Designing a minibinder against a PRD domain-containing protein from Paraclostridium

The surface that the binder covers on this PRD domain-containing protein is made mostly of helices, with a few loops between them, and it mixes hydrophobic patches with histidines and charged side chains. The binder has 66 residues and meets the target with two helices, chiefly the second. All structures here are computer models of the complex, and all binding outcomes are predictions drawn from them, not measurements.

Target sequence: MDIRLATLHQAGIIDKQTLLYLRNIVIKLKGIGIEENSDDMQRMITHFAMAISRQQKCEVAYEMEDFLYEEVKKDKYYKESLRLWEDIQIDIPIEFSENEKKFMILHLCTLINNK

Starting binder sequence: SRRLDRLLERFLRRLREGVEELRELLSSGNGDGNITAQEVFEVAFEIIAAIDEFAAAYRLLSRRSQ

Each mutant is made from the best design so far and compared with it. Mutations always refer to the binder.

The first mutant combines I48E and E53D on helix 2, and it is predicted to strengthen binding. Ile48 only grazes the target's Thr46, whereas Glu48 forms a salt bridge with the target's Arg4. The shorter Asp53 keeps the hydrogen bond to the target's His47 and adds one to His107, suggesting that it fits better between the histidines. Both mutations are carried forward.

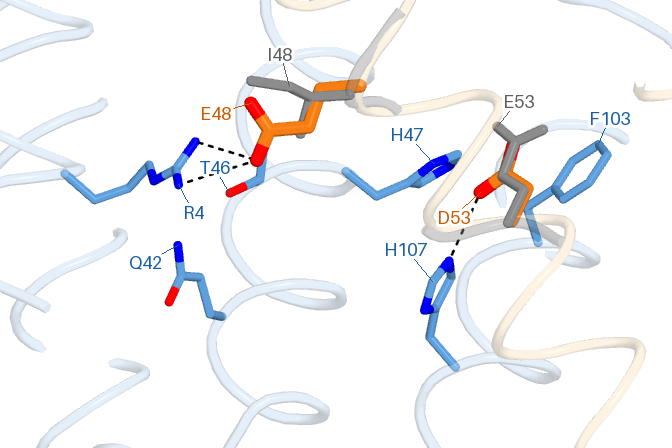
E53D and I48E near the target's Arg4, His47 and His107, with old side chains gray, new ones orange and target residues blue. Only one of the repeated predictions is pictured each time, with dashes for its possible hydrogen bonds; some don't hold up in repeat predictions, and the text doesn't count them.

With R10Q, F41M and R64V, the design ranks about the same and is not kept. Gln10 trades a salt bridge with the target's Glu65 for a hydrogen bond to the Glu63 backbone, and Met41 covers the target's Ala11 as phenylalanine does. Val64 gives up a salt bridge with the target's Glu71 but also removes a positive charge beside Lys74, so the effects may cancel.

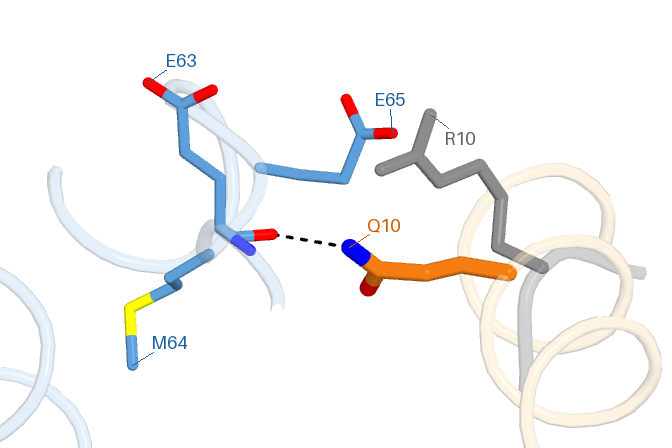
R10Q with the target's Glu63, Met64 and Glu65.

The mutant carrying R10L, A56T and R64L is expected to be a stronger binder. On helix 1, Leu10 loses the salt bridge but lies against the target's Glu65 and Phe67. Thr56 fills space among the target's Leu106, His107 and Thr110 and hydrogen bonds to His107. Leu64 rests along the target's Glu71 and Lys74 without arginine's charge. Closer packing plausibly explains the gain, and all three are kept.

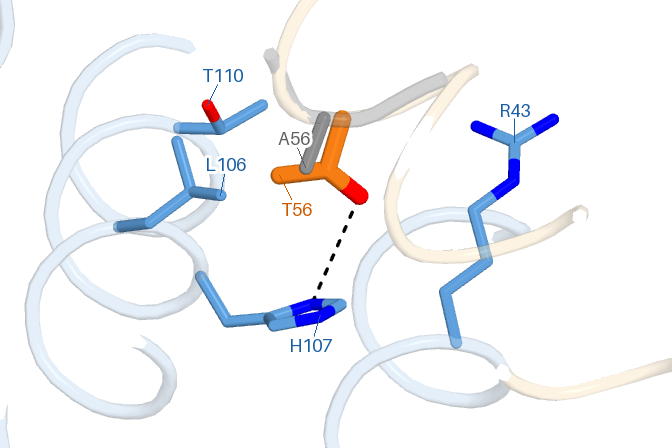
A56T with the target's Leu106, His107 and Thr110.

Together, E17M and E46V are computed to be unfavorable. Met17 still touches the target's Tyr62 but cannot reproduce glutamate's hydrogen bond to it, and the short Val46 hardly reaches the target's Met50. Either loss could be responsible, and both glutamates stay.

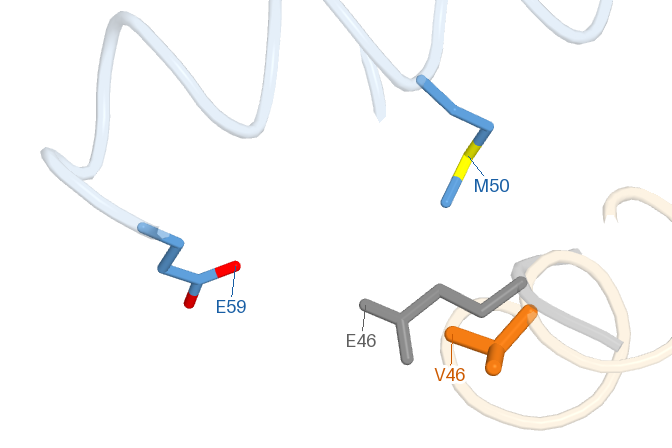
E46V with the target's Met50 and Glu59.

Pairing R14Y with R63E is predicted to weaken binding greatly. Tyr14 lies against the target's Tyr62, as arginine does. Near the end of helix 2, however, Arg63 forms a salt bridge with the target's Asp75 and a hydrogen bond with Asn113, and Glu63 loses both. Reversing the charge near an aspartate is the likelier cause, and the pair is dropped.

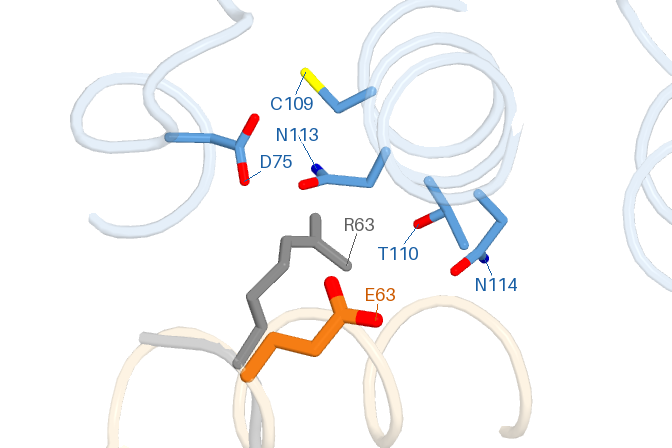
R63E with the target's Asp75, Asn113 and Asn114.

The combination of R14M and F45I ranks worse and is set aside. Met14 preserves contact with the target's Tyr62. Phe45 spans the target's Leu8, Ile13 and Met50, while Ile45 no longer reaches Ile13. A branched side chain may cover this hydrophobic patch less well than a flat ring.

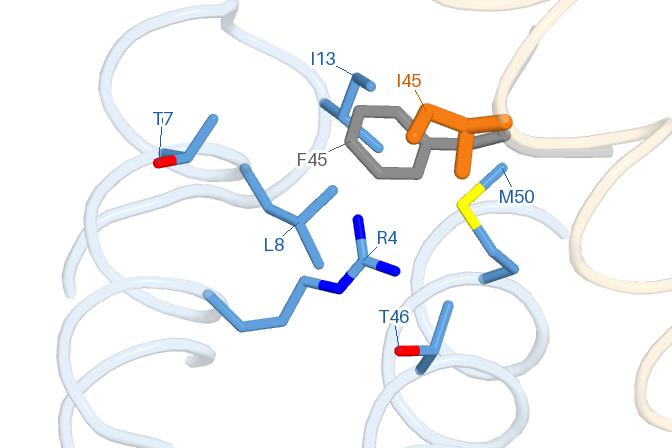
F45I with the target's Leu8, Ile13 and Met50.

Introducing L10Q, F41H and R59N leaves predicted binding essentially unchanged, so the best design so far stands. Gln10 exchanges its packing for a hydrogen bond to the backbone of the target's Glu63, and His41 still covers the target's Ala11. Asn59 loses arginine's links to the target's Asp40 and Asn114, but escaping the like charge of Arg43 may compensate.

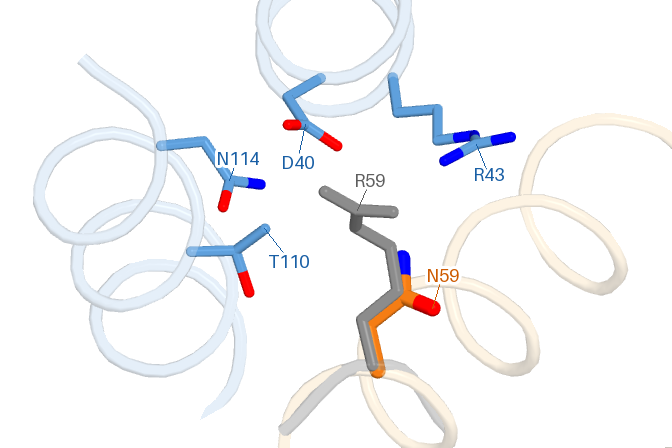
R59N with the target's Asp40, Arg43 and Asn114.

A mutant with R14Y, A49V and A50V is expected to be a much stronger binder. In the middle of helix 2, Ala49 scarcely meets the target and Ala50 makes no lasting contact. Val49 now nestles against the target's Thr46, His47 and Met50, and Val50 reaches Tyr62. That tyrosine also gains a hydrogen bond from the binder's Asp53, while losing one from Glu17. Since Tyr14 merely keeps an existing contact, the valines probably drive the gain by filling empty space. All three are carried forward.

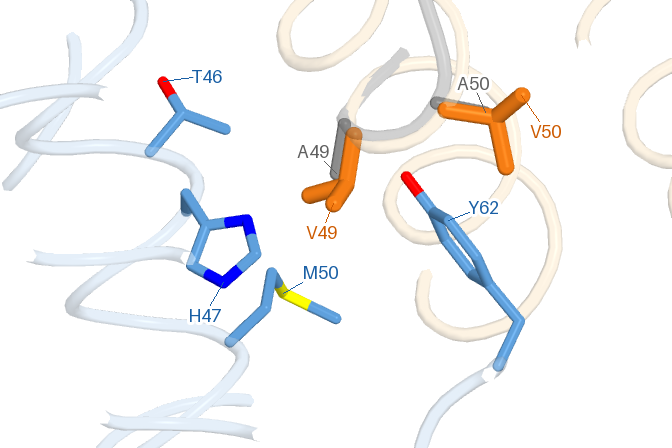
A49V and A50V with the target's Thr46, His47, Met50 and Tyr62.

The set E42A, E46F and D53E ranks far worse and is discarded. No reliable model of the complex emerges, so only the old contacts can be read. Glu42 and Glu46 form salt bridges with the target's Lys57 and Arg54, and Asp53 hydrogen bonds to the target's His47, Tyr62 and His107. Removing the two charges while lengthening residue 53 may disturb too much at once.

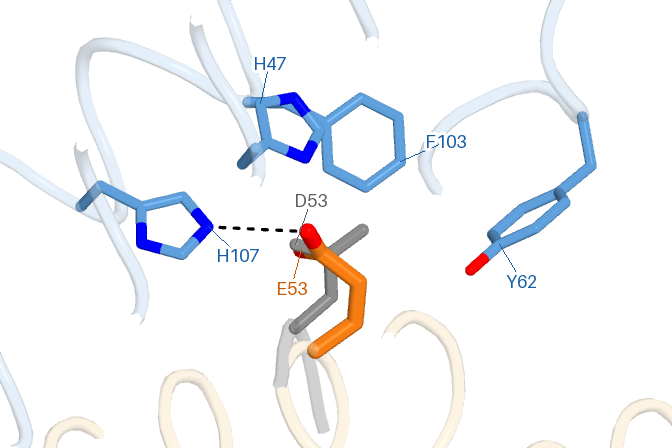
D53E with the target's His47, Tyr62, Phe103 and His107.

Weaker binding is predicted for L10I, F41W and E48F, which are not kept. Ile10 and Trp41 touch the same target residues as their predecessors. Phe48 gives up the salt bridge to the target's Arg4 and finds no stable partner. That is the clearest change, though it may not explain the result alone.

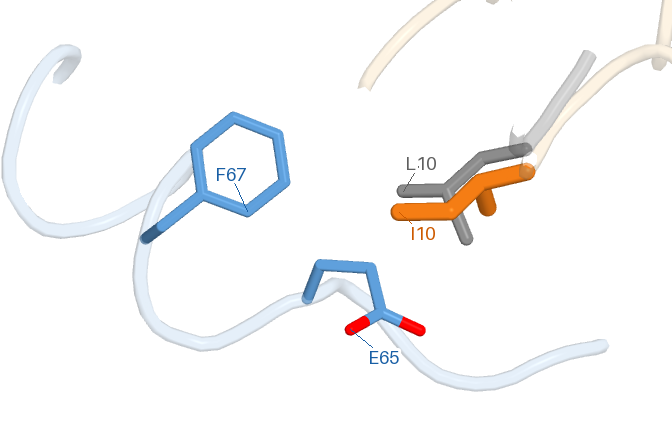
L10I with the target's Glu65 and Phe67.

The mutations E48I, D52G and R59S are computed to be roughly neutral and are left behind. Ile48 loses the salt bridge to the target's Arg4, Gly52 withdraws from the target's Arg43, and Ser59 abandons the target's Asp40 and Asn114. Relief of the repulsion between the binder's Arg59 and the target's Arg43 may help, but these contacts appear dispensable.

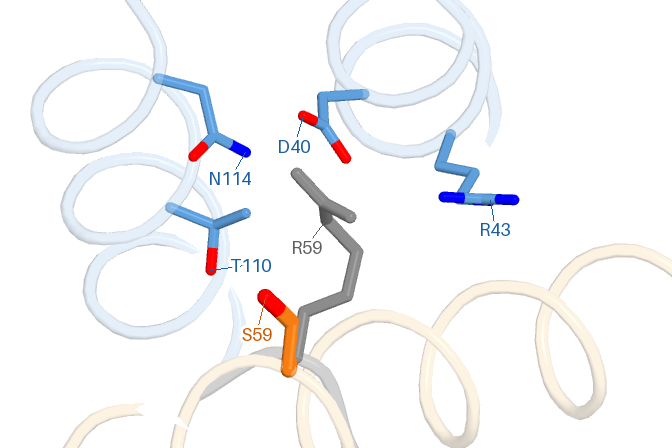
R59S with the target's Asp40, Arg43, Thr110 and Asn114.

Combining E42Y, V49H and R63H is expected to give a much weaker binder, and the mutant is dropped. Tyr42 and His49 make new hydrogen bonds, to the target's Glu59 and Arg54 respectively. Yet the salt bridges from the binder's positions 42, 46 and 63 to the target's Lys57, Arg54 and Asp75 vanish. The new bonds seem a poor exchange, and histidine may be too large and polar for the space Val49 fills.

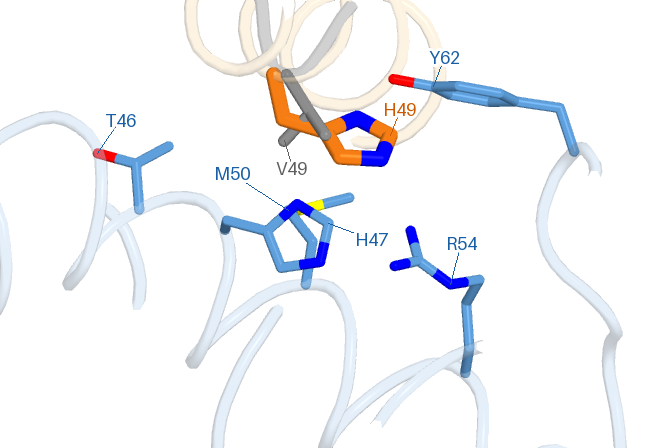
V49H with the target's Thr46, His47, Met50 and Arg54.

With L10I, F45H and L61I, the ranking hardly moves, and nothing is carried forward. Ile10 keeps leucine's contacts, and Ile61 shifts from the target's Leu68 to Phe67. His45 still spans the target's Leu8, Ile13 and Met50, which supports the idea that a flat ring suits this patch.

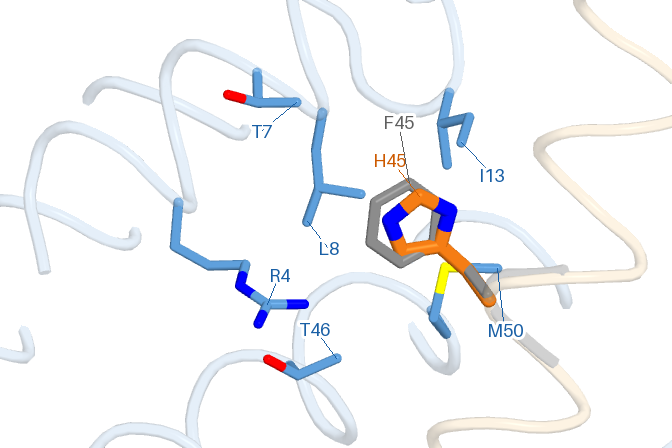
F45H with the target's Leu8, Ile13 and Met50.

The trio R6D, D53S and F54L is computed to be unfavorable and is not adopted. Asp6 stays against the target's Phe67, and residue 54 has no persistent target contact in either form. Ser53 holds the target's His47 but loses Tyr62, Phe103 and His107. The shrunken hydrogen bond network is the most plausible cause.

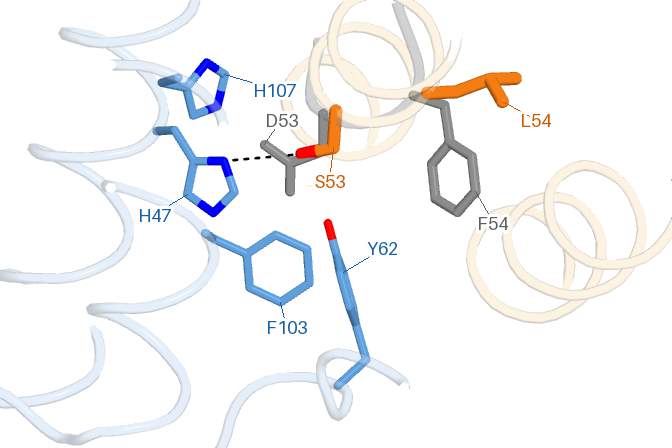
D53S and F54L with the target's His47, Tyr62, Phe103 and His107.

A mutant bearing R6I, Q38A and L61F ranks worse and is also set aside. Ile6 keeps contact with the target's Phe67, and Phe61 adds that ring to its neighbors. Ala38, however, cannot make glutamine's hydrogen bond to the backbone of the target's Gly12, and the binder's Glu46 loses the target's Met50 and Arg54. The early part of helix 2 may be less well seated.

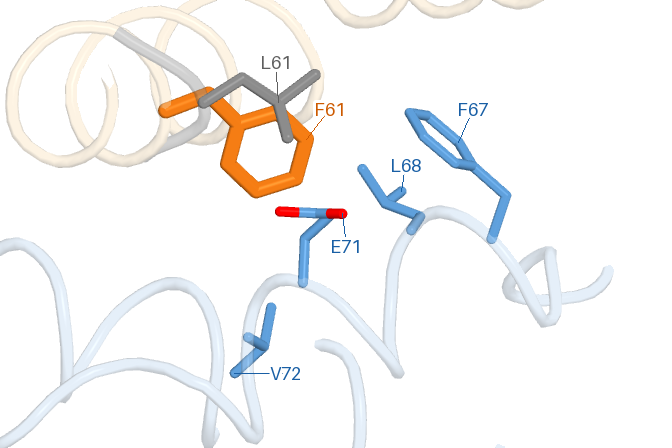
L61F with the target's Phe67, Leu68 and Glu71.

Adding two tyrosines, L7Y and D52Y, is predicted to weaken binding sharply, so neither is kept. Tyr7 presses more closely than leucine on the target's Phe67 and Leu68, and Tyr52 adds contact with the target's Thr46 and a hydrogen bond to Gln42. These gains do not explain the outcome. Crowding is possible, as is the loss of a negative charge beside the target's Arg43, although the mutant with Gly52 tolerates that loss.

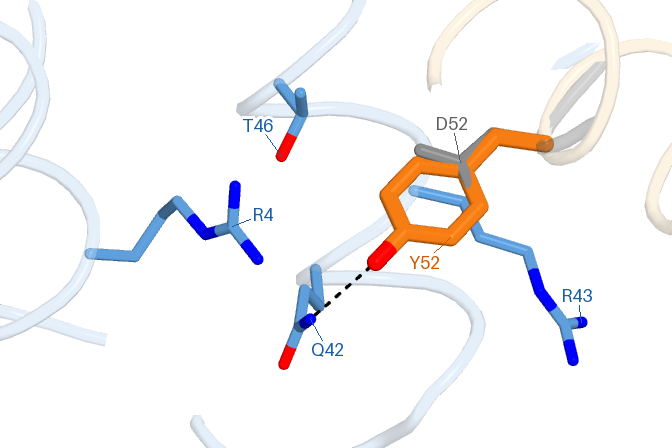
D52Y with the target's Gln42, Arg43 and Thr46.

No clear change in binding is predicted for R3L, Y14R and E48I, and the best design so far stays. Leu3 and Ile48 lose salt bridges to the target's Glu71 and Arg4, while Arg14 gains one to the target's Glu65 and the binder's Asp52 picks up Arg4. Doing without Tyr14 at no evident cost supports the view that the valines account for the earlier gain.

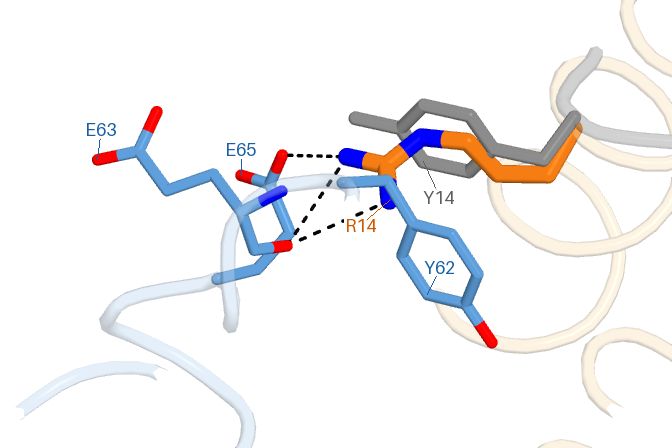
Y14R with the target's Tyr62, Glu63 and Glu65.

The mutant with Q38Y, E48D and L64K ranks far worse and is discarded. Tyr38 exchanges the hydrogen bond to the target's Gly12 backbone for one to Lys57, while Asp48 keeps the salt bridge to the target's Arg4. Lys64 bonds to the backbone of the target's Lys74 but loses leucine's packing and brings a positive charge back to that spot. Positions 38 and 64 are the likelier causes, though the size of the drop is hard to explain.

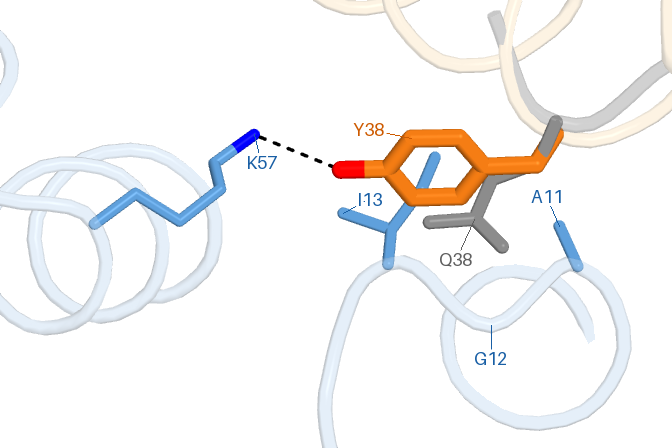
Q38Y with the target's Gly12, Ile13 and Lys57.

Taken together, R6V, D52R and L60H are computed to be strongly unfavorable and are not kept. The complex cannot be modeled with confidence, so the new contacts are unknown. Arg52 would put a positive charge beside the target's Arg43, and His60 would put a polar ring where leucine meets the target's Val72 and Leu106. Either seems more disruptive than replacing Arg6 beside the target's Phe67.

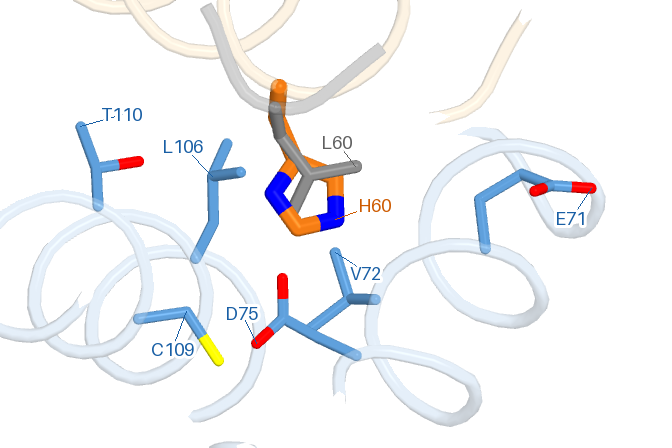
L60H with the target's Glu71, Val72 and Leu106.

The best design overall carries R10L, R14Y, I48E, A49V, A50V, E53D, A56T and R64L. It is expected to be a much stronger binder than the starting design, and its interface is modeled with confidence.

Final binder sequence: SRRLDRLLELFLRYLREGVEELRELLSSGNGDGNITAQEVFEVAFEIEVVIDDFATAYRLLSRLSQ

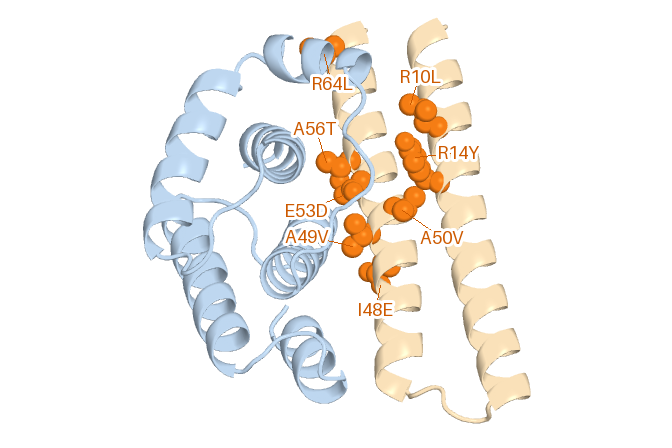
The final complex, with the target pale blue, the binder pale orange and the side chains that differ from the start as orange spheres.

What the predictions favor on this target is a closely fitted helix 2, with the caution that every mutant changes several positions at once. At its center, they favor valines at binder positions 49 and 50 against the target's Met50 and Tyr62, aspartate at 53 between the target's His47 and His107, and threonine at 56 beside the target's Leu106. A flat ring at 45 and leucine at 60 cover hydrophobic patches on either side. Farther out, they favor keeping the binder's Gln38 for the target's Gly12 backbone, Glu42 and Glu46 for the target's Lys57 and Arg54, and Arg63 for the target's Asp75.

Binder positions 10, 14, 41, 48 and 59 appear more forgiving, so not every modeled salt bridge needs preserving. The predictions argue against large side chains at 49 and 52, a longer or smaller residue at 53, a polar ring at 60, and charges that face like charges on the target.